Substitutions in a minibinder for enterobactin synthase component D

The starting design is an 82-residue minibinder that lays one strand along the edge of a sheet in its target, enterobactin synthase component D from Erythrobacteraceae, and rests a helix on that sheet's face.

Target sequence: MVPQRREEFAAGRTAVRMAAMEDGSEPFAVPIGIDRAPIWPKGIIGSITHSSDVCLAAISRSERFAAIGIDVEPYATLPPDIAAEVVHEGDGLELESGNAPLTQHDVVGIFSAKEAAYKCQFPLTGSMLGFDALSIRLMPQSHRFEARFEKSVGSFRTGDTLDGGYALVGNHVLTVASISTERWEKLISCDKQAAHA

Starting binder sequence: MSRRRERNSPEQKKKRREKAEKFAKRLEKKKEKGEYTEEHLKESLIQFLLLLSTDIAHAIYDKKTGKVYTADSVFEKFEKEQ

Computed backbone of the complex, before any changes:
């Protein structure tokens, strides 16, 4: 194991432990699963994200949420070849004045939003997604984004969305995606009815 | 048998949201005055997460110092400063 990976794992589990203590939860383990995703105990949802400076953890026992995903990134331009992999035709920027061209700095916002949305859906579907599976509508002036599925992913159908929060905080981009339990149960119910015998 | 703390009651969620809003205003004033520090970054991240949802517990671990930030520790500092 690379020393940086060991340090990131330890930092992440420290952050989770402290968030759990604040929530009044008893200690629990969070092993690493497929695609290095955390495996949360039953009844707990959560997400972990790192930058070079900080590790953020979020957890909840609230029955209102089916899943959450968080991501933090330096607010900086991405290398052009990485930017080309991240941004796809459906990605966009919506300002109060209307749709606007993405700037080089908006690309990291798109990237972070896709990471948060990916983390949100993965515990529910188990699906690994490329950047082209999601389209992001960034709305920085309202501190929001919307992630739209470009293909069917588990019980999500093409056109279904995840809601998110977006903020520039210091020199960082922070994104959060979530889906309510009520919304997720409706998606599952519709999927079962479509899959009749 | 573990019980959720009173922090999850409707009244406590409202109080936490109100604190987060006051905190956001104070941090914005510090940014306008050029008094924004690395410490304020962690506090700002906690504040934003709380404004998105008070049903979620958050913690930030500073990899450089080993210091941990939570809603309770940030609000405690905020109350002492005013």
């Amino acid at each position: 194991m690379v020393p940086q990976r060991r340090e990131e794992f330890a930092a992440g589990r420290t952050a989770v432990r402290m968030a759990a203590m604040e929530d009044g939860s008893e200690p629990f383990a969070v092993p690493i699963g497929i695609d290095r995703a955390p495996i949360w105990p039953k009844g707990i949802i959560g997400s972990i994200t790192h930058s070079s400076d900080v590790c953020l953890a979020a957890i909840s026992r609230s029955e209102r949420f089916a899943a959450i995903g968080i991501d933090v990134e330096p607010y900086a331009t991405l290398p052009p070849d990485i930017a080309a992999e991240v941004v796809h035709e459906g990605d966009g920027l919506e300002l109060e004045s209307g749709n606007a061209p993405l700037t080089q700095h908006d690309v990291v916002g798109i990237f972070s939003a896709k990471e948060a949305a990916y983390k949100c859906q993965f515990p529910l579907t188990g699906s690994m997604l490329g950047f082209d599976a999601l389209s992001i509508r960034l709305m920085p002036q309202s501190h929001r984004f919307e992630a739209r599925f470009e293909k069917s992913v588990g019980s999500f159908r093409t056109g279904d969305t995840l809601d998110g929060g977006y903020a520039l905080v210091g020199n960082h981009v922070l994104t959060v995606a979530s889906i309510s339990t009520e919304r997720w149960e409706k998606l599952i119910s519709c999927d079962k009815q479509a899959a009749h015998a | 048998m573990s019980r959720r703390r009173e922090r999850n009651s409707p009244e406590q969620k409202k109080k936490r949201r109100e604190k987060a809003e006051k905190f956001a205003k104070r941090l914005e004033k510090k940014k306008e005055k050029g008094e924004y520090t690395e410490e304020h970054l962690k506090e700002s991240l906690i504040q934003f997460l709380l404004l998105l949802s008070t049903d979620i517990a958050h913690a930030i671990y500073d990899k450089k110092t080993g210091k941990v930030y939570t809603a309770d520790s940030v609000f405690e500092k905020f109350e002492k400063e005013q």

Binder Ala57, Ala59 and Tyr61 form backbone hydrogen bonds with target Ile59, Ala57 and Cys55, their side chains facing a target helix. Binder Leu41, Leu45, Phe48, Leu49 and Leu52 cover a largely nonpolar patch around target Val169 and Leu174. Below, residues belong to the binder unless marked as the target's. All structures and outcomes here come from computation, not measurement.

What does Ala57Tyr do, where alanine touches target Ala19 and Asp23? It is predicted to be tolerated, and the starting design remains the current lead. Tyrosine keeps the backbone pairing and lies against target Glu22 and Asp23, apparently trading one contact for another.

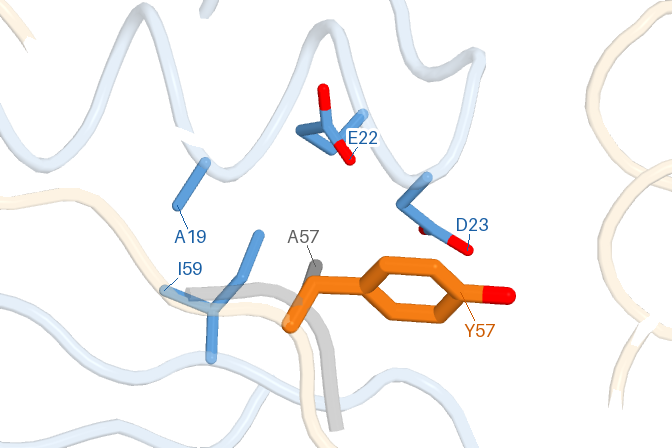
Ala57Tyr near target Ala19, Glu22, Asp23 and Ile59, with the old side chain gray, the new one orange and target residues blue. Here and below, any dashes link polar atoms that lie close in one sampled model; the discussion ignores those that don't recur across predictions.

What about Ala57Tyr + Thr70Ser, which also replaces a threonine hydrogen-bonded to target Glu22? Predicted binding is about unchanged, and neither substitution is kept. Serine retains that bond and touches target Met18, so its hydroxyl seems an adequate substitute.

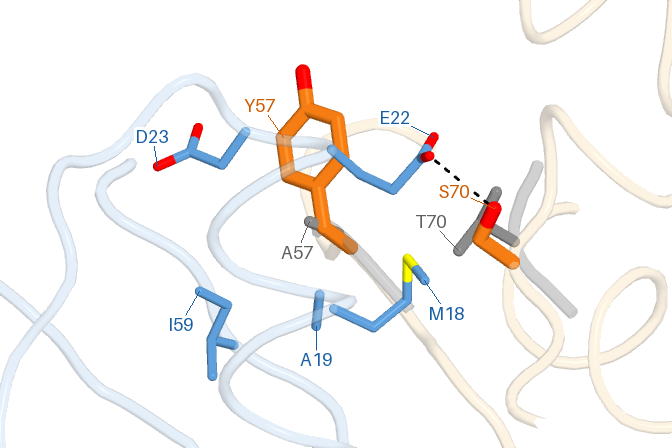
Ala57Tyr + Thr70Ser with target Met18, Ala19, Glu22 and Asp23.

How does Arg4Glu fare, given that arginine rests against target Arg61 and bonds to its backbone? It comes out level in the prediction and is not adopted. Glutamate finds no steady partner, suggesting that the arginine's contacts contribute little overall.

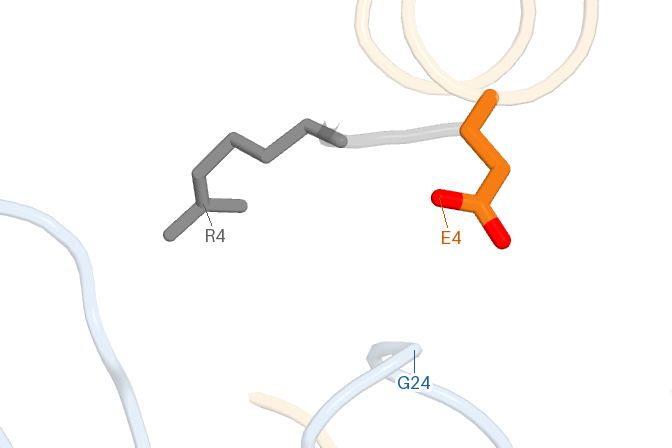
Arg4Glu near target Gly24, with the old binder overlaid on the new pose.

Tyr61 touches target Ala11 and Thr14, while Asp72 sits by the like-charged target Glu22. What follows from Tyr61His + Asp72Phe? The predicted effect is negative. Histidine keeps those contacts and bonds to the backbone of target Ala11, and phenylalanine stays against target Glu22, but Phe48 slips off target Tyr166 and Leu174. That loss may outweigh any relief of charge repulsion.

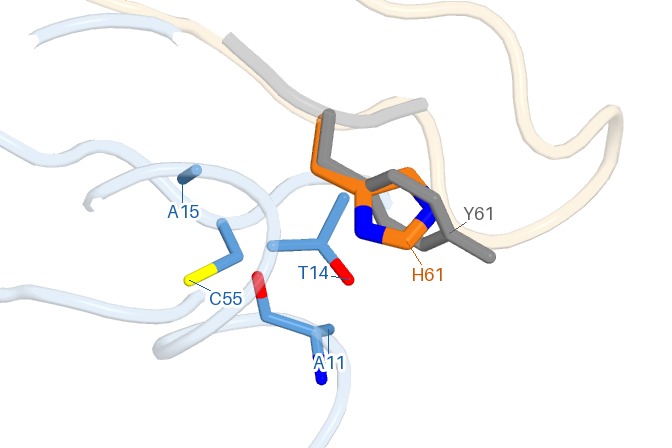
Tyr61His with target Ala11, Thr14, Ala15 and Cys55.

Lys42 touches target Val54; Ile56 meets target Ala58, Phe65 and Ile68; and Ala59 faces target Ala15, Met18 and Ala19. How does Lys42Thr + Ile56Met + Ala59Ile compare? It comes out far behind in the prediction, with no reliable bound arrangement to inspect. Branched isoleucine may crowd the target helix, although the other substitutions could share the blame.

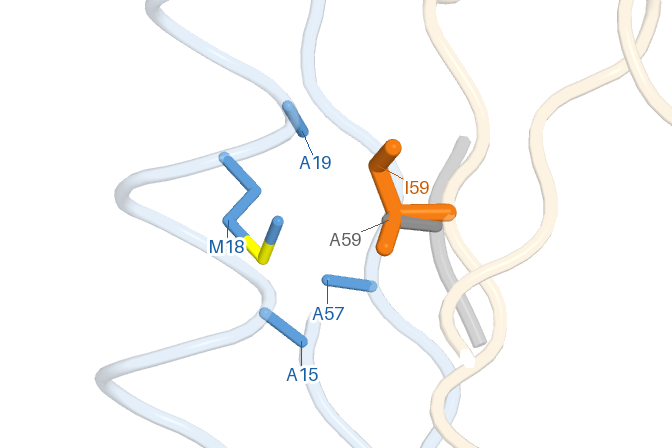
Ala59Ile with target Ala15, Met18, Ala19 and Ala57.

His58 only grazes target Ala19, Ala57 and Ala58. What does His58Tyr do? It is predicted to boost binding, and this candidate becomes the current lead. Tyrosine settles against target Ala58, probably because its larger ring reaches a nonpolar surface that histidine covered poorly.

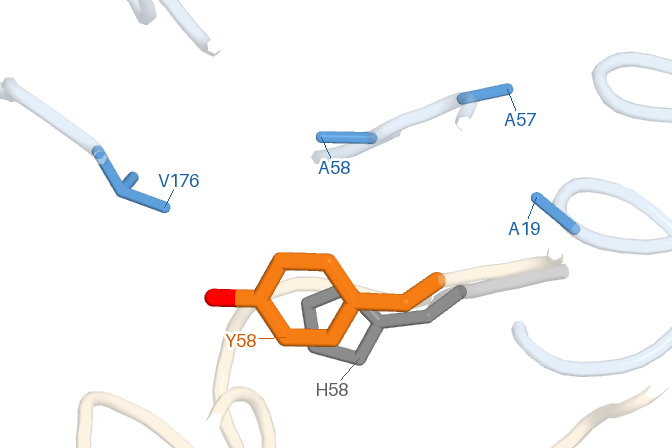
His58Tyr with target Ala19, Ala57, Ala58 and Val176.

What happens with Ala59Met + Ile60Leu, changing the alanine facing the target helix and an isoleucine on target Val54 and Leu56? The pair is predicted to diminish binding sharply. Both positions keep their partners, so local contacts do not explain the drop. Salt bridges from Arg16 to target Glu22 and Lys63 to target Glu8 disappear, perhaps because accommodating methionine strains the wider fit.

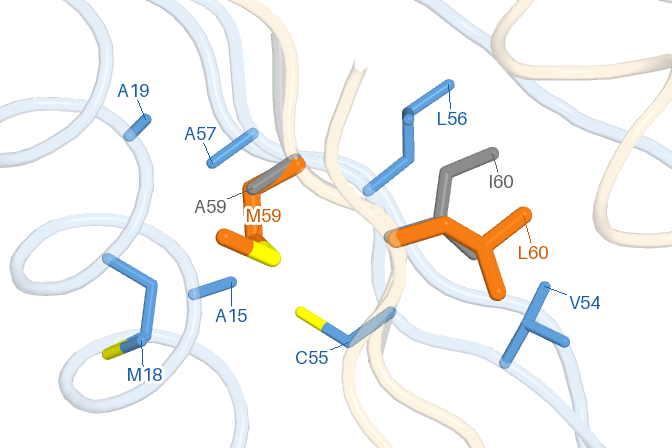
Ala59Met + Ile60Leu with target Ala15, Met18, Ala19, Val54 and Leu56.

Leu41 touches target Val169, Leu52 touches target Gly165 and Val176, and Val68 touches target Met18. Where does Leu41Phe + Leu52Gln + Val68Ala land? It comes out ahead in the prediction, and all three are carried forward. Phenylalanine spreads across target Val54, Val169, Gly170 and His172, while glutamine retains target Val176 and alanine retains target Met18. The ring's broader coverage is a plausible cause, though it is not tested alone.

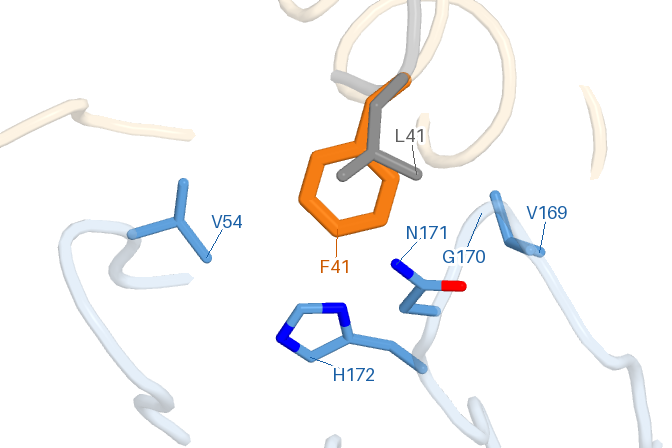
Leu41Phe with target Val54, Val169, Gly170 and His172.

Phe48 covers target Gly165, Tyr166, Ala167 and Leu174, Ala59 meets target Met18 and Ala19, and the backbone of Ala71 bonds to target Glu22. What comes of Phe48Ser + Ala59Phe + Ala71Tyr? The predicted effect is strongly negative. Serine scarcely reaches the sheet, Phe59 keeps only its backbone pairing, and Tyr71 has no lasting contact. Too little bulk at 48 and too much at 59 could both contribute.

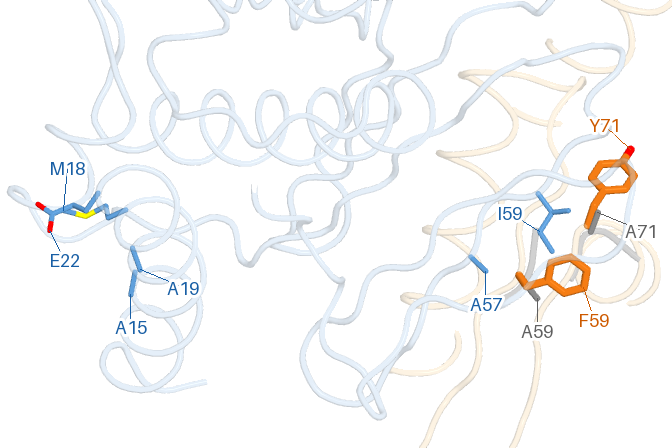
Ala59Phe + Ala71Tyr with target Ala15, Met18, Ala19 and Glu22.

How does Lys63Met affect a loop position touching target Ala11 and Asp53? It is predicted to be tolerated, leaving the current lead in place. Methionine keeps the backbone bond to target Asp53 and adds contact with target Glu8 and Cys55, while Phe41 loses target Val54. These changes may roughly cancel.

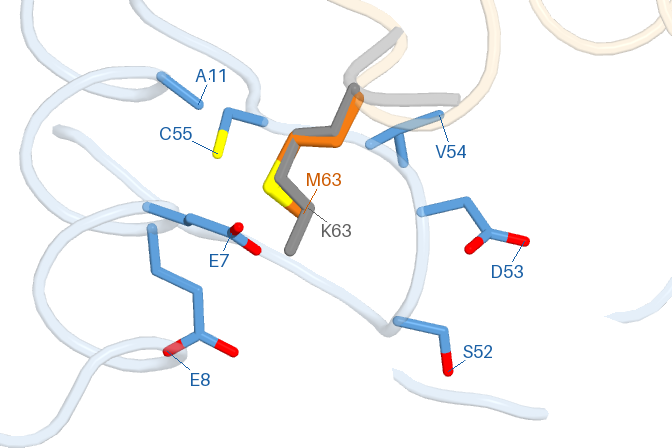
Lys63Met with target Glu8, Ala11, Asp53 and Cys55.

Leu49 rests on target Leu174, and Lys64 on target Asp53. What is the effect of Leu49Val + Lys64Asn? It is predicted to be damaging. Valine still meets target Leu174 and asparagine gains a hydrogen bond to target Asp53, but Phe41 loses target Val54 and Gln52 loses target Val176. Valine, shorter and less suited to helices, may unsettle the helix's seating.

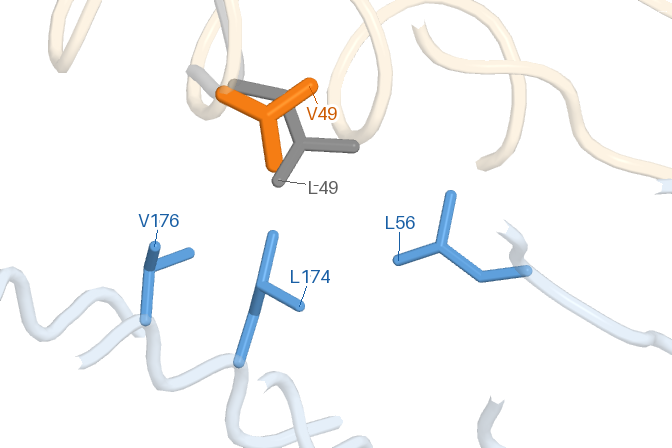
Leu49Val with target Leu56, Leu174 and Val176.

What about Phe48Leu + Ala68Asn + Thr70Lys, altering the ring on the target sheet, the alanine on target Met18 and the threonine bonded to target Glu22? This candidate falls far behind in the prediction. Leucine reaches only target Ala167 and Val169. Asn68 and Lys70 touch target Met18, while positions 7, 16 and 70 lose interactions with target Glu22. Both thinner packing and lost polar bonds may matter.

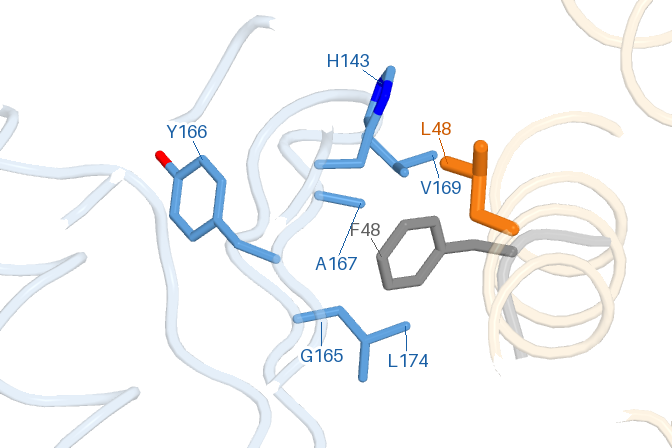
Phe48Leu with target Gly165, Tyr166, Ala167, Val169 and Leu174.

Leu45 lies on target Val169 and Leu174, and Ser53 on target Phe65. How does Leu45Phe + Ser53Asp fare? It is predicted to diminish binding. Phenylalanine adds target Leu56 and aspartate forms a salt bridge with target Arg64, yet Lys42 leaves target Val54 and Gln52 leaves target Val176. The local gains may come at the expense of the helix's overall fit.

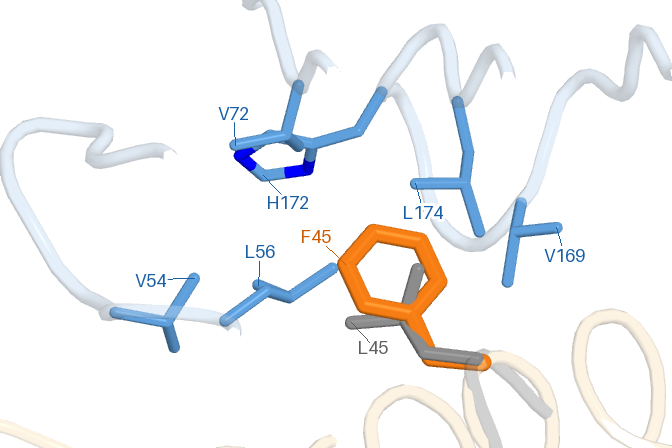
Leu45Phe with target Val54, Leu56, Val169 and Leu174.

Ala59 and Tyr61 both lean on the target helix, and Lys64 touches target Asp53. What does Ala59Leu + Tyr61Lys + Lys64Arg bring? It is predicted to be severely damaging. The binder shifts: leucine meets target Ala15 instead of Met18 and Ala19, Lys61 retains only its backbone pairing, and arginine merely brushes target Asp53. Crowding at 59 and loss of the ring at 61 are likely contributors.

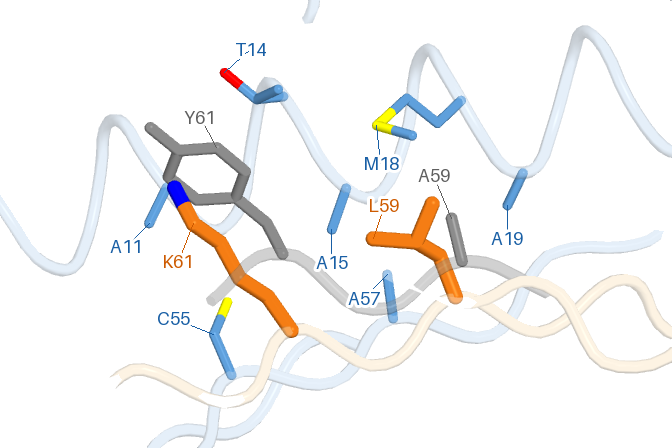
Ala59Leu + Tyr61Lys with target Ala11, Thr14, Ala15, Met18 and Ala19.

Phe41 and Phe48 cover the target sheet, while Lys63 pairs its backbone with target Asp53. What results from Phe41Leu + Phe48Leu + Lys63Pro? The predicted effect is large and negative. Leu41 holds only target Val169 and His172, and Leu48 only target Val169. Proline, which lacks an amide hydrogen, touches target Ala11 but loses the backbone bond. Each loss could play a part.

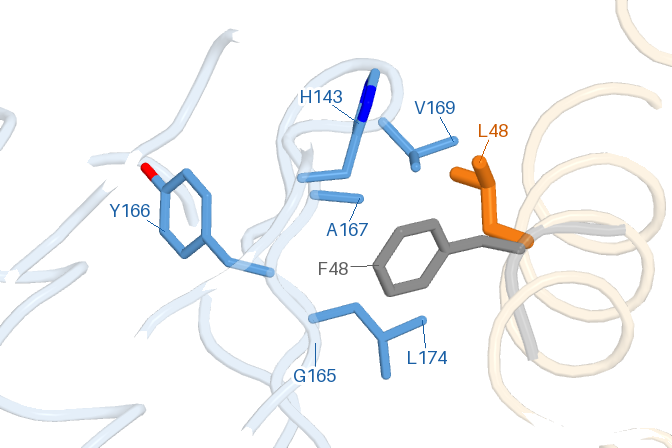
Phe48Leu with target His143, Tyr166, Ala167, Val169 and Leu174.

Leu50 has no steady target contact, and Ile60 sits on target Val54 and Leu56. How does Leu50Val + Ile60Val compare? It is predicted to be advantageous and becomes the current lead. Val50 remains out of contact and Val60 keeps the same partners, while Phe48 gains target His143. A subtle reseating is possible, but the contacts give no clear explanation.

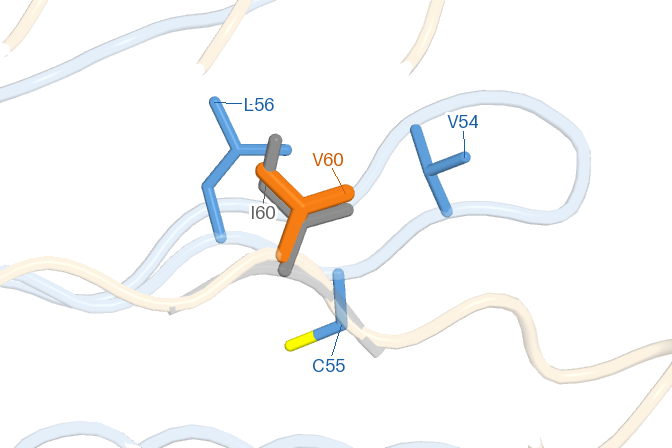
Ile60Val with target Val54, Cys55 and Leu56.

Ala57 touches target Asp23, and Tyr58 touches target Ala58. What happens with Ala57Phe + Tyr58His? It comes out behind in the prediction. Phenylalanine adds target Glu22, while histidine only skims the target. Since a ring at 57 was tolerated earlier and His58Tyr helped on its own, losing the tyrosine is the likelier cause.

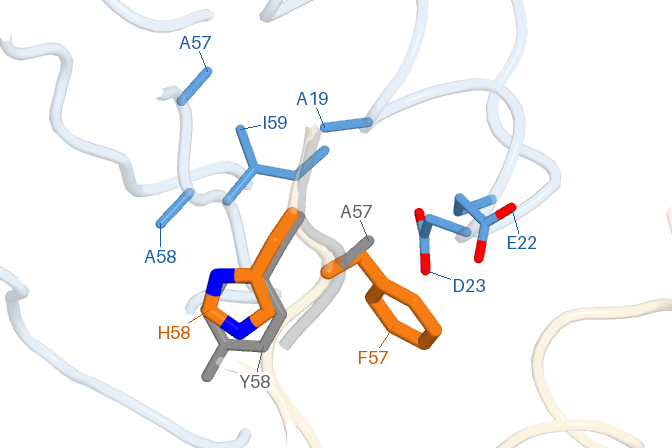
Ala57Phe + Tyr58His with target Glu22, Asp23, Ala58 and Ile59.

Arg5 and Arg26 lack steady target contacts, and Ala68 touches target Met18. What does Arg5Glu + Arg26Tyr + Ala68Val do? It is predicted to boost binding, and all three are kept. Glu5 and Tyr26 stay off the interface, valine touches target Met18, and Asn8 gains a hydrogen bond to target Asp23. The cause is unclear, especially as the opposite substitution at 68 also appeared in a favored candidate.

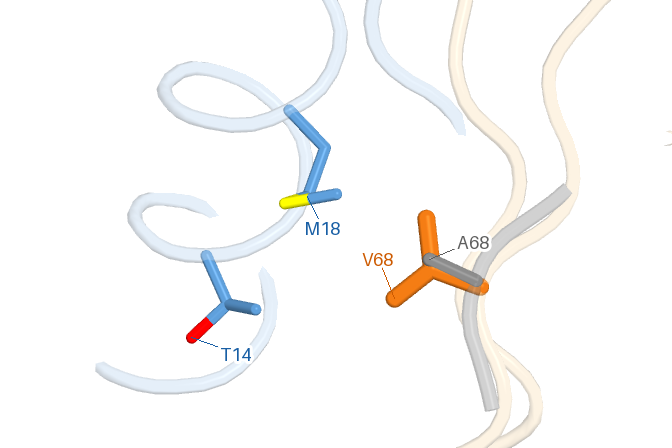
Ala68Val with target Thr14 and Met18.

This candidate is the best overall, far ahead of the start in the prediction. It carries Arg5Glu + Arg26Tyr + Leu41Phe + Leu50Val + Leu52Gln + His58Tyr + Ile60Val, with valine back at 68. Its interface is confidently modelled and includes a hydrogen bond from Gln52 to target Arg144.

Final binder sequence: MSRREERNSPEQKKKRREKAEKFAKYLEKKKEKGEYTEEHFKESLIQFLVLQSTDIAYAVYDKKTGKVYTADSVFEKFEKEQ

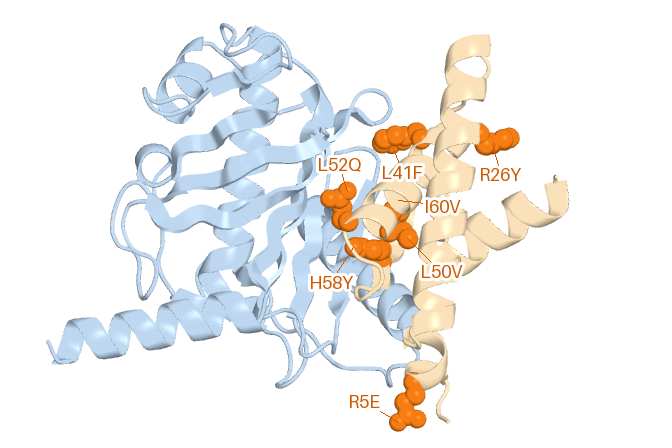
The final complex, with the target pale blue, the binder pale orange and side chains that differ from the start as orange spheres.

For this target, the predictions favor a binder strand, positions 57 to 61, paired with the sheet edge. Tyrosine at 58 has the clearest support, because it helps alone. Evidence from combined substitutions points to alanine at 59 against the target helix, a compact nonpolar residue such as valine at 60, and tyrosine at 61. On the binder helix, the predictions favor phenylalanine at 41 and 48 with leucine at 45 and 49. A hydroxyl at 70 suits target Glu22, while tyrosine at 57 and methionine at 63 are tolerated.

The predictions argue most strongly against enlarging Ala59 or shrinking Phe48: every candidate doing either falls far behind, although each carries other substitutions too. They also suggest avoiding proline at 63, and any added salt bridge or hydrogen bond that comes with a loss of packing elsewhere.